# Side-chain preferences of a minibinder against a transposase IS200-like domain-containing protein

Target sequence: MLDDYGFETYEENEFPQAYLLTFRTFGTWLHGDIRWSVGKSPRSKRESRLIQPNVPLNESMSEEMNQPPVVLNRRQREAVELAINEVCEHRGYSLRAVNARTNHVHSVVTAQVKPEGIVNAFKAYSTRKLRDENLFPRNLKVWSRGRSRRYLWKPRHVIGAIDYVLYSQGWVPFEDWMATWTPAEDDCD

Starting binder sequence: MALADYSRRARRLLKHQIRQIDRVLSAAADPEKYEEMLERIDDAEERELLERAARATPEQREELRRRLVRALEENPEMTFQELIDRAMEILDSM

Structure prediction before any mutation:
């Protein structure tokens, strides 16, 4: 049941206080970009384990999908966030935070359903809105198949995640953010 | 989330956002920090902000900081997107 940050875990209460949900645009990746990962951390990984941006891998992913990677502009990101908000309103989910970036979406959601269904709805409805507003071609994919989810079991974890999604500059990974975000200063809250 | 924490949350956010501005501007001015920060940034707009700040003069970066901090003090709950937008507007005015 228990995991460090809610991956595939289950608690006594059946549902966590919230989920931190992340999904990425089609064809984008964090470790496969040649500009980012080439040889930067040989000591932290064996060289054979170092995920080189690996031009063949990136090309293979693009060829497999037959379209270039998707990078969302401002209007597209606004439409995505609106679609997500509308899904939450329609389904009765509590959307605590949402932030659509150029290559991924973060959201904090409270709902008494499994997170897979939430992400699927977000992807489907945001895709529909983009197409209906003529912001994205109907014959191309918007989202990759993958997703990340974290189960937020404690109120402090929910508040920290909301702050991360809405106000973080995105220059700090979530785990590092939470490690330095502490309620030990309750007199400052 | 309780409404009672609204003001205290705003103060915490202000402190954090100023700290992040200082991290970005410090990286913009230091080639080693610049490369290190680029490794962590996966968003195209965040990357562009760092790159533009690095091309700015020291005086321009100092002015950018001052104007961003003032904007944050006037609106501590400025979202991440709003902060990027404001930074780009300030840079465009230079």
């Amino acid at each position: 049941m228990l995991d460090d940050y809610g991956f595939e875990t289950y608690e006594e209460n059946e549902f966590p206080q919230a989920y931190l949900l992340t999904f990425r645009t089609f064809g984008t990746w964090l470790h496969g970009d040649i500009r980012w990962s080439v040889g930067k951390s040989p000591r932290s990984k064996r060289e054979s384990r170092l995920i080189q941006p690996n031009v063949p891998l990136n090309e293979s992913m693009s060829e497999e999908m037959n379209q270039p990677p998707v990078v969302l502009n401002r209007r597209q990101r606004e439409a995505v966030e609106l679609a997500i908000n509308e899904v939450c309103e329609h389904r009765g989910y509590s959307l605590r935070a949402v932030n659509a970036r150029t290559n991924h979406v973060h959201s904090v959601v409270t709902a008494q359903v499994k997170p897979e269904g939430i992400v699927n709805a977000f992807k489907a409805y945001s895709t529909r809105k983009l197409r209906d507003e003529n912001l994205f071609p109907r014959n191309l994919k918007v989202w990759s198949r993958g997703r990340s989810r974290r189960y937020l079991w404690k109120p402090r974890h929910v508040i920290g995640a909301i702050d991360y999604v809405l106000y973080s500059q995105g220059w700090v990974p979530f785990e590092d953010w939470m490690a330095t975000w502490t309620p030990a200063e309750d007199d400052c809250d | 989330m309780a409404l009672a924490d609204y003001s205290r949350r705003a103060r915490r956010l202000l402190k954090h956002q100023i700290r992040q501005i200082d991290r970005v501007l410090s990286a913009a001015a230091d080639p080693e920090k610049y490369e290190e920060m680029l490794e962590r940034i996966d968003d195209a707009e965040e990357r562009e902000l760092l790159e533009r700040a690095a091309r700015a003069t020291p005086e321009q970066r100092e002015e950018l900081r001052r104007r961003l901090v003032r904007a944050l003090e006037e609106n501590p709950e400025m979202t991440f997107q709003e902060l990027i937008d404001r930074a780009m507007e300030i840079l465009d005015s230079m």

However plausible, the structures and binding effects described here are computed, not measured.

## Helix 1 and the loop after helix 2

Should His16Phe and Asp42Gly be made together, predicted recognition of the target will improve greatly. In helix 1, phenylalanine rests against target Trp177 as histidine did, while loop position 42 keeps its backbone hydrogen bond to target Asn103. A less polar ring may suit the tryptophan, or glycine may relax the loop. Both swaps enter the incumbent, the best design so far.

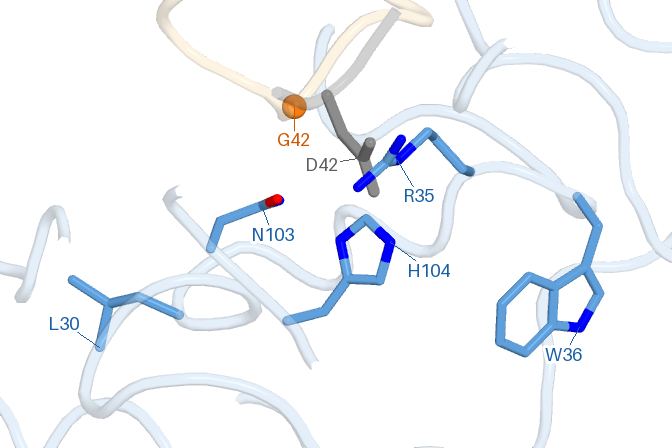
Asp42Gly near target Asn103 and His104, with the old side chain gray, the new one orange and target residues blue. Each close-up shows one of several predicted models, with close polar atoms joined by dashes; some don't hold up in repeat predictions, and the text doesn't count them.

The modelled interaction of the Phe16Ala, Asp43Ser variant loses much strength against the incumbent, and no reliable pose emerges. Alanine lacks the ring that meets target Trp177. Serine lacks the charge of loop residue Asp43, which forms a salt bridge with target Arg101 and hydrogen-bonds to the side chain and backbone of Thr102.

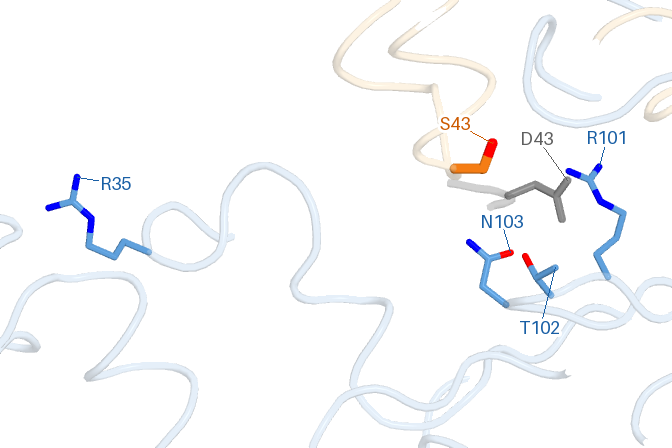
Asp43Ser beside target Arg101 and Thr102.

Following Arg12Lys, Asp43Arg and Glu45Asp, the complex shows severely impaired predicted binding and an uncertain arrangement. Binder Arg12 only grazes the target, but Glu45, in helix 3, pairs with target Arg74, Arg77 and Arg101. Shortening it while reversing the charge at 43 probably spoils the match to this basic patch.

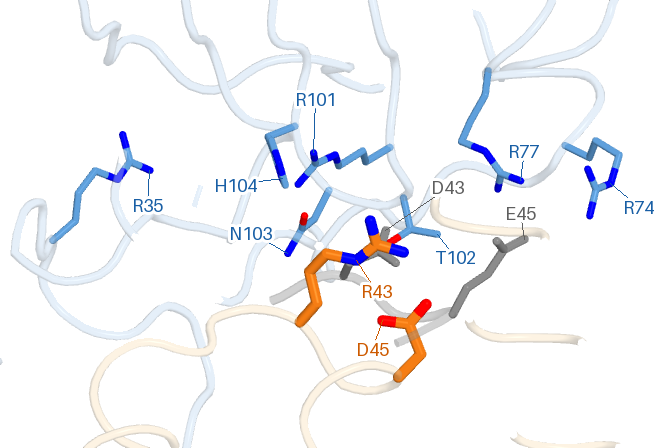
Asp43Arg and Glu45Asp near target Arg74, Arg77 and Arg101.

For Gly42Glu, the computed verdict is an impaired binder. Glutamate retains the backbone bond to target Asn103 and adds a salt bridge to target Arg24, so the contacts do not explain the decline. The loop may prefer glycine's conformational freedom.

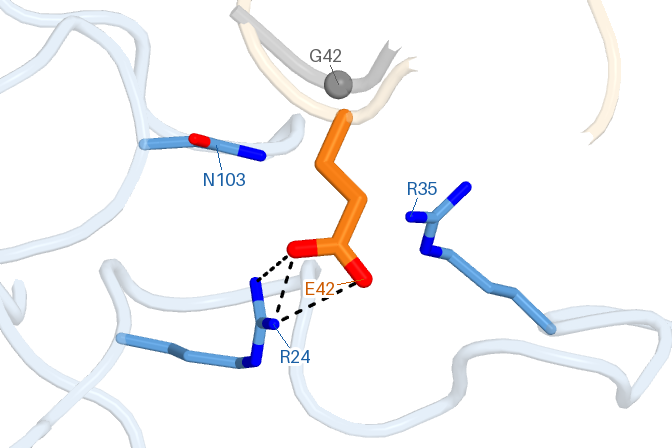
Gly42Glu with target Arg24, Arg35 and Asn103.

The Leu13Val, Gln17Lys, Arg40Gln variant is expected to bind the target worse. In helix 1, Val13 still meets target Tyr167 and adds Asp163, but Lys17 merely lies against Tyr167, whose backbone glutamine had hydrogen-bonded. Position 40, in helix 2, remains marginal to target Trp171. The lost bond may matter, although binder Arg23 gains another to the Trp171 backbone.

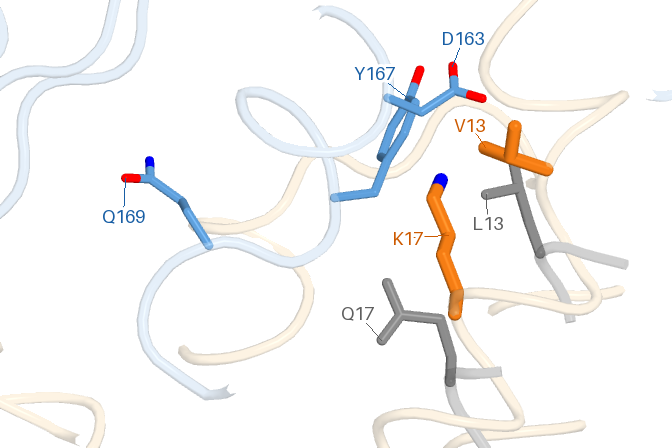
Leu13Val and Gln17Lys near target Asp163, Tyr167 and Gln169.

In this binder, Phe16Gln, Gln17Met and Asp43Tyr sharply reduce predicted binding, leaving no dependable pose. Together they remove the ring facing target Trp177, the amide bonded to Tyr167 and the carboxylate paired with Arg101. Any of these losses could contribute.

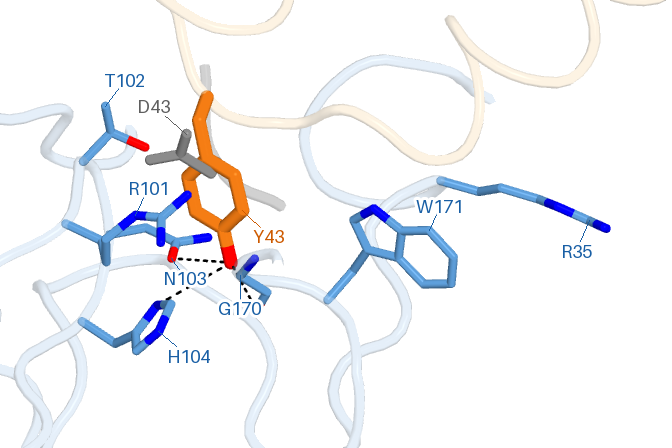
Asp43Tyr near target Arg101, Thr102 and Asn103.

Should Asp43Trp be made alone, computed recognition will deteriorate drastically. The binder can no longer be placed with confidence. A bulky, neutral indole presumably cannot replace the compact acid that engages target Arg101 and Thr102.

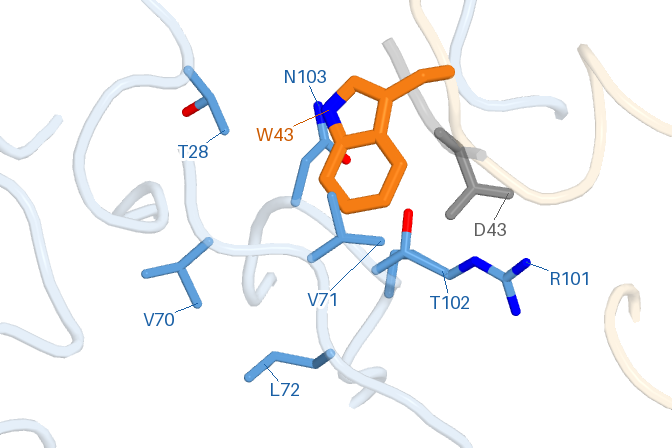
Asp43Trp, laid onto the earlier design's pose, near target Val71, Arg101 and Thr102.

The predicted interaction of the Phe16Tyr, Asp43Asn, Gln81Asn variant loses considerable strength, again without a credible pose. Tyrosine adds a hydroxyl to the ring facing target Trp177, and Asn81 shortens a helix 5 side chain that hydrogen-bonds to target Arg77 and Arg101. Asn43 preserves aspartate's shape without its charge, which suggests, but does not establish, that the charge matters.

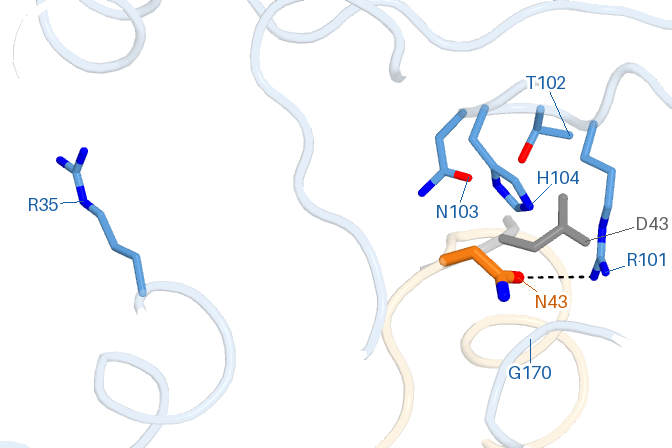
Asp43Asn beside target Arg101 and Thr102.

## The surface around target Tyr167 and Trp171

Following Gln17Arg, Glu35Arg and Glu46Gly, the complex shows essentially unchanged predicted binding. Arg17 trades the bond to target Tyr167's backbone for packing against that residue, which binder Glu77 also joins. Position 35 has no persistent contact either way. In helix 3, Gly46 forfeits glutamate's hydrogen bond to the target Gly170 backbone. Both bonds appear dispensable in this combination, and the incumbent stays.

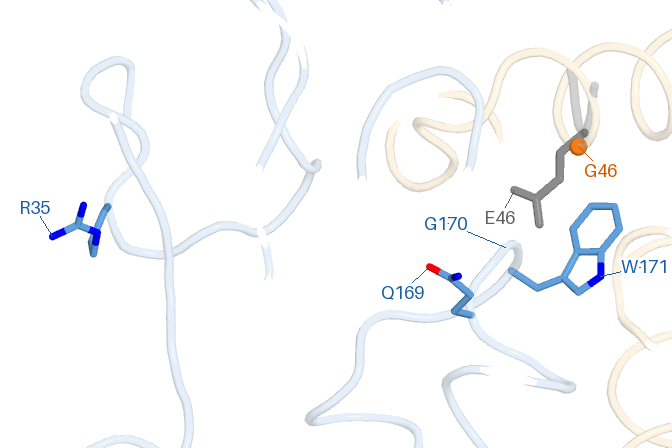
Glu46Gly near target Gln169, Gly170 and Trp171.

For Phe80Asn, the computed verdict is an improved binder. In helix 5, phenylalanine lay against target Arg101, Tyr167 and Gln169. Asparagine keeps the main-chain bond to target Leu166 and adds hydrogen bonds to Asn99 and the backbones of Val165, Leu166 and Ser168. A small amide apparently satisfies polar groups that a ring cannot. Elsewhere, binder Arg12 gains a salt bridge to target Asp187, and binder Gln17 loses its bond to Tyr167. This variant becomes the incumbent.

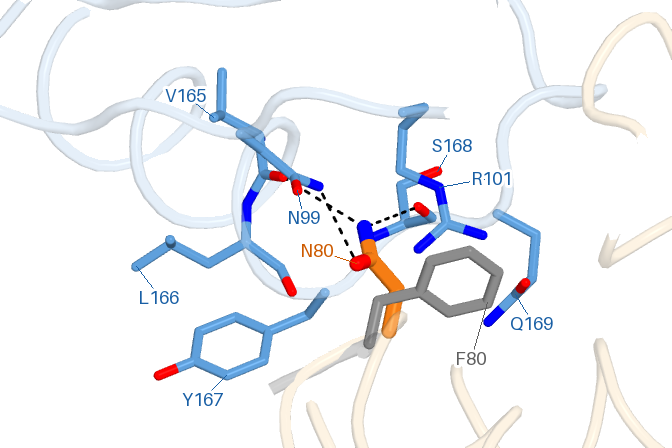
Phe80Asn among target Asn99, Val165, Leu166 and Ser168.

The Phe16Ile, Glu46Gln variant is expected to bind worse. Phenylalanine sat against target Val172 and Trp177, whereas the branched isoleucine only brushes its neighbours. Gln46 hydrogen-bonds to the backbone of target Gln169 instead of Gly170, and binder Asn80 loses its bond to Asn99. Looser packing and rearranged bonding may both contribute.

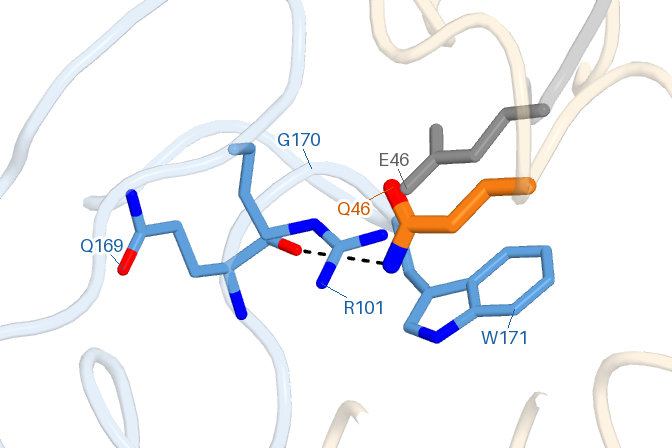
Glu46Gln near target Gln169, Gly170 and Trp171.

Met37Arg, Glu46Tyr and Met78Arg together greatly reduce modelled binding. In helix 2, Met37 covered target Trp171, which arginine scarcely reaches. Tyr46 leans on target Gly170 and Trp171 without glutamate's hydrogen bond, while loop position 78 stays peripheral. Binder Asn80 also loses bonds to target Val165 and Leu166, suggesting that the disturbance spreads.

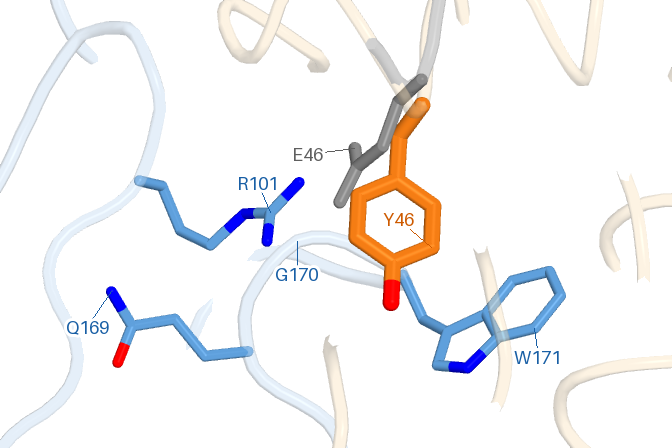
Glu46Tyr beside target Gly170 and Trp171.

## Position 42 and the tryptophan-rich face

Should Gly42Glu be made in the Asn80 background, predicted recognition will deteriorate, as it did before. The bond to target Asn103 persists and the bridge to target Arg24 reappears, but binder Glu45 and Gln81 both lose their links to target Arg101. The peripheral ion pair may come at the expense of better-placed contacts.

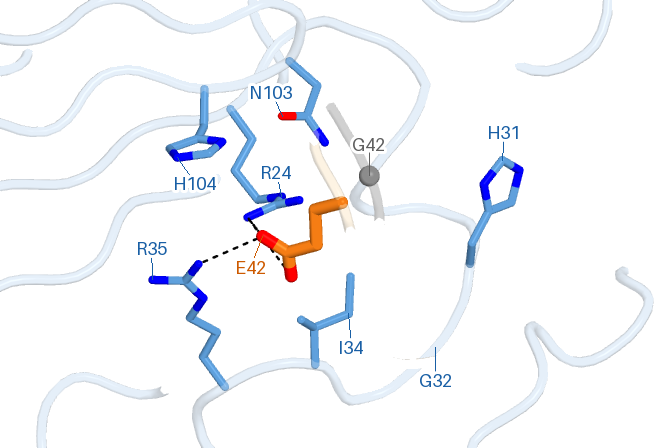
Gly42Glu near target Arg24, His31 and Asn103.

The modelled interaction of the Arg12Phe, Val24Leu, Arg40Lys variant gains strength over the incumbent. In helix 1, Phe12 exchanges the salt bridge with target Asp187 for packing against Trp177, Thr180 and Trp181. Leu24 maintains contact with target Trp171, and Lys40 settles against a ring that arginine only skimmed. Binder Arg9 and Gln17 gain hydrogen bonds to target Tyr167, and Gln17 also to Gln169. Better burial of the tryptophans is a plausible cause, though no swap is tested separately. All three are carried forward.

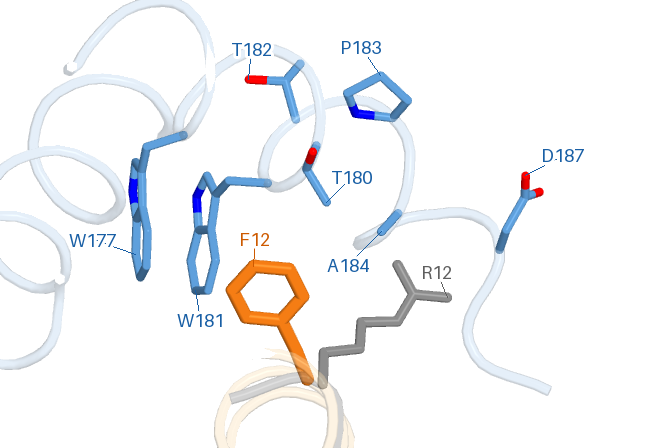
Arg12Phe beside target Trp177, Thr180 and Trp181.

Following Glu46Lys, the complex shows heavily impaired predicted binding. Lysine still contacts target Trp171 but bonds to the backbone of Gln169 rather than Gly170. Binder Lys40 leaves Trp171, and Asn80 loses its bonds to target Asn99 and Val165. Since glycine at 46 was tolerated in combination, an ill-matched side chain may cost more than the missing Gly170 bond does.

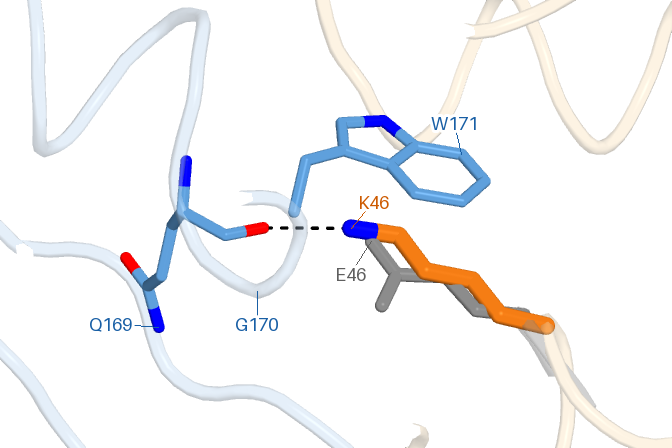
Glu46Lys near target Gln169, Gly170 and Trp171.

## The interface as a whole

The best design carries Arg12Phe, His16Phe, Val24Leu, Arg40Lys, Asp42Gly and Phe80Asn. Its interface is modelled with confidence, and it is predicted to bind far better than the starting design.

Final binder sequence: MALADYSRRARFLLKFQIRQIDRLLSAAADPEKYEEMLEKIGDAEERELLERAARATPEQREELRRRLVRALEENPEMTNQELIDRAMEILDSM

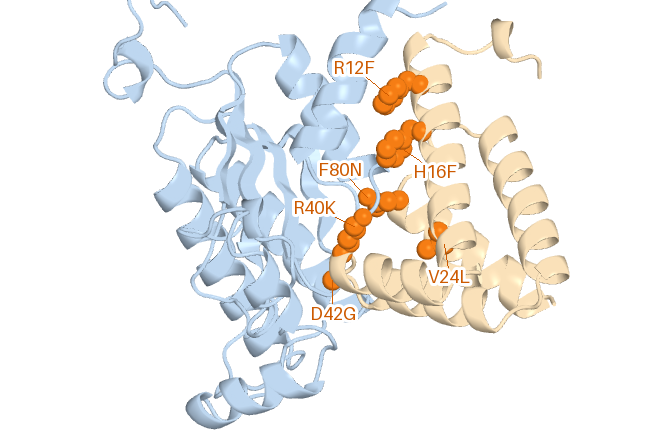
The final complex, with the target pale blue, the binder pale orange and side chains that differ from the start as orange spheres.

The predictions favor acidic side chains at the target's basic patch: binder Asp43 against Arg101 and Thr102, supported by Glu45 and Asp85. Every variant replacing Asp43 fares far worse, although only tryptophan is tested alone. At binder position 80, they favor asparagine, whose amide engages target Asn99 and the backbone from Val165 to Ser168.

The target's tryptophans appear to want nonpolar cover, with phenylalanines at binder positions 12 and 16 around Trp177, and Leu24, Met37, Ile41 and the aliphatic stem of Lys40 around Trp171. This evidence comes from combined swaps and retained contacts. The predictions also favor keeping Gly42 and Glu46, and argue against glutamate at 42, lysine at 46 and changes that loosen the hydrogen bonds of Asn80.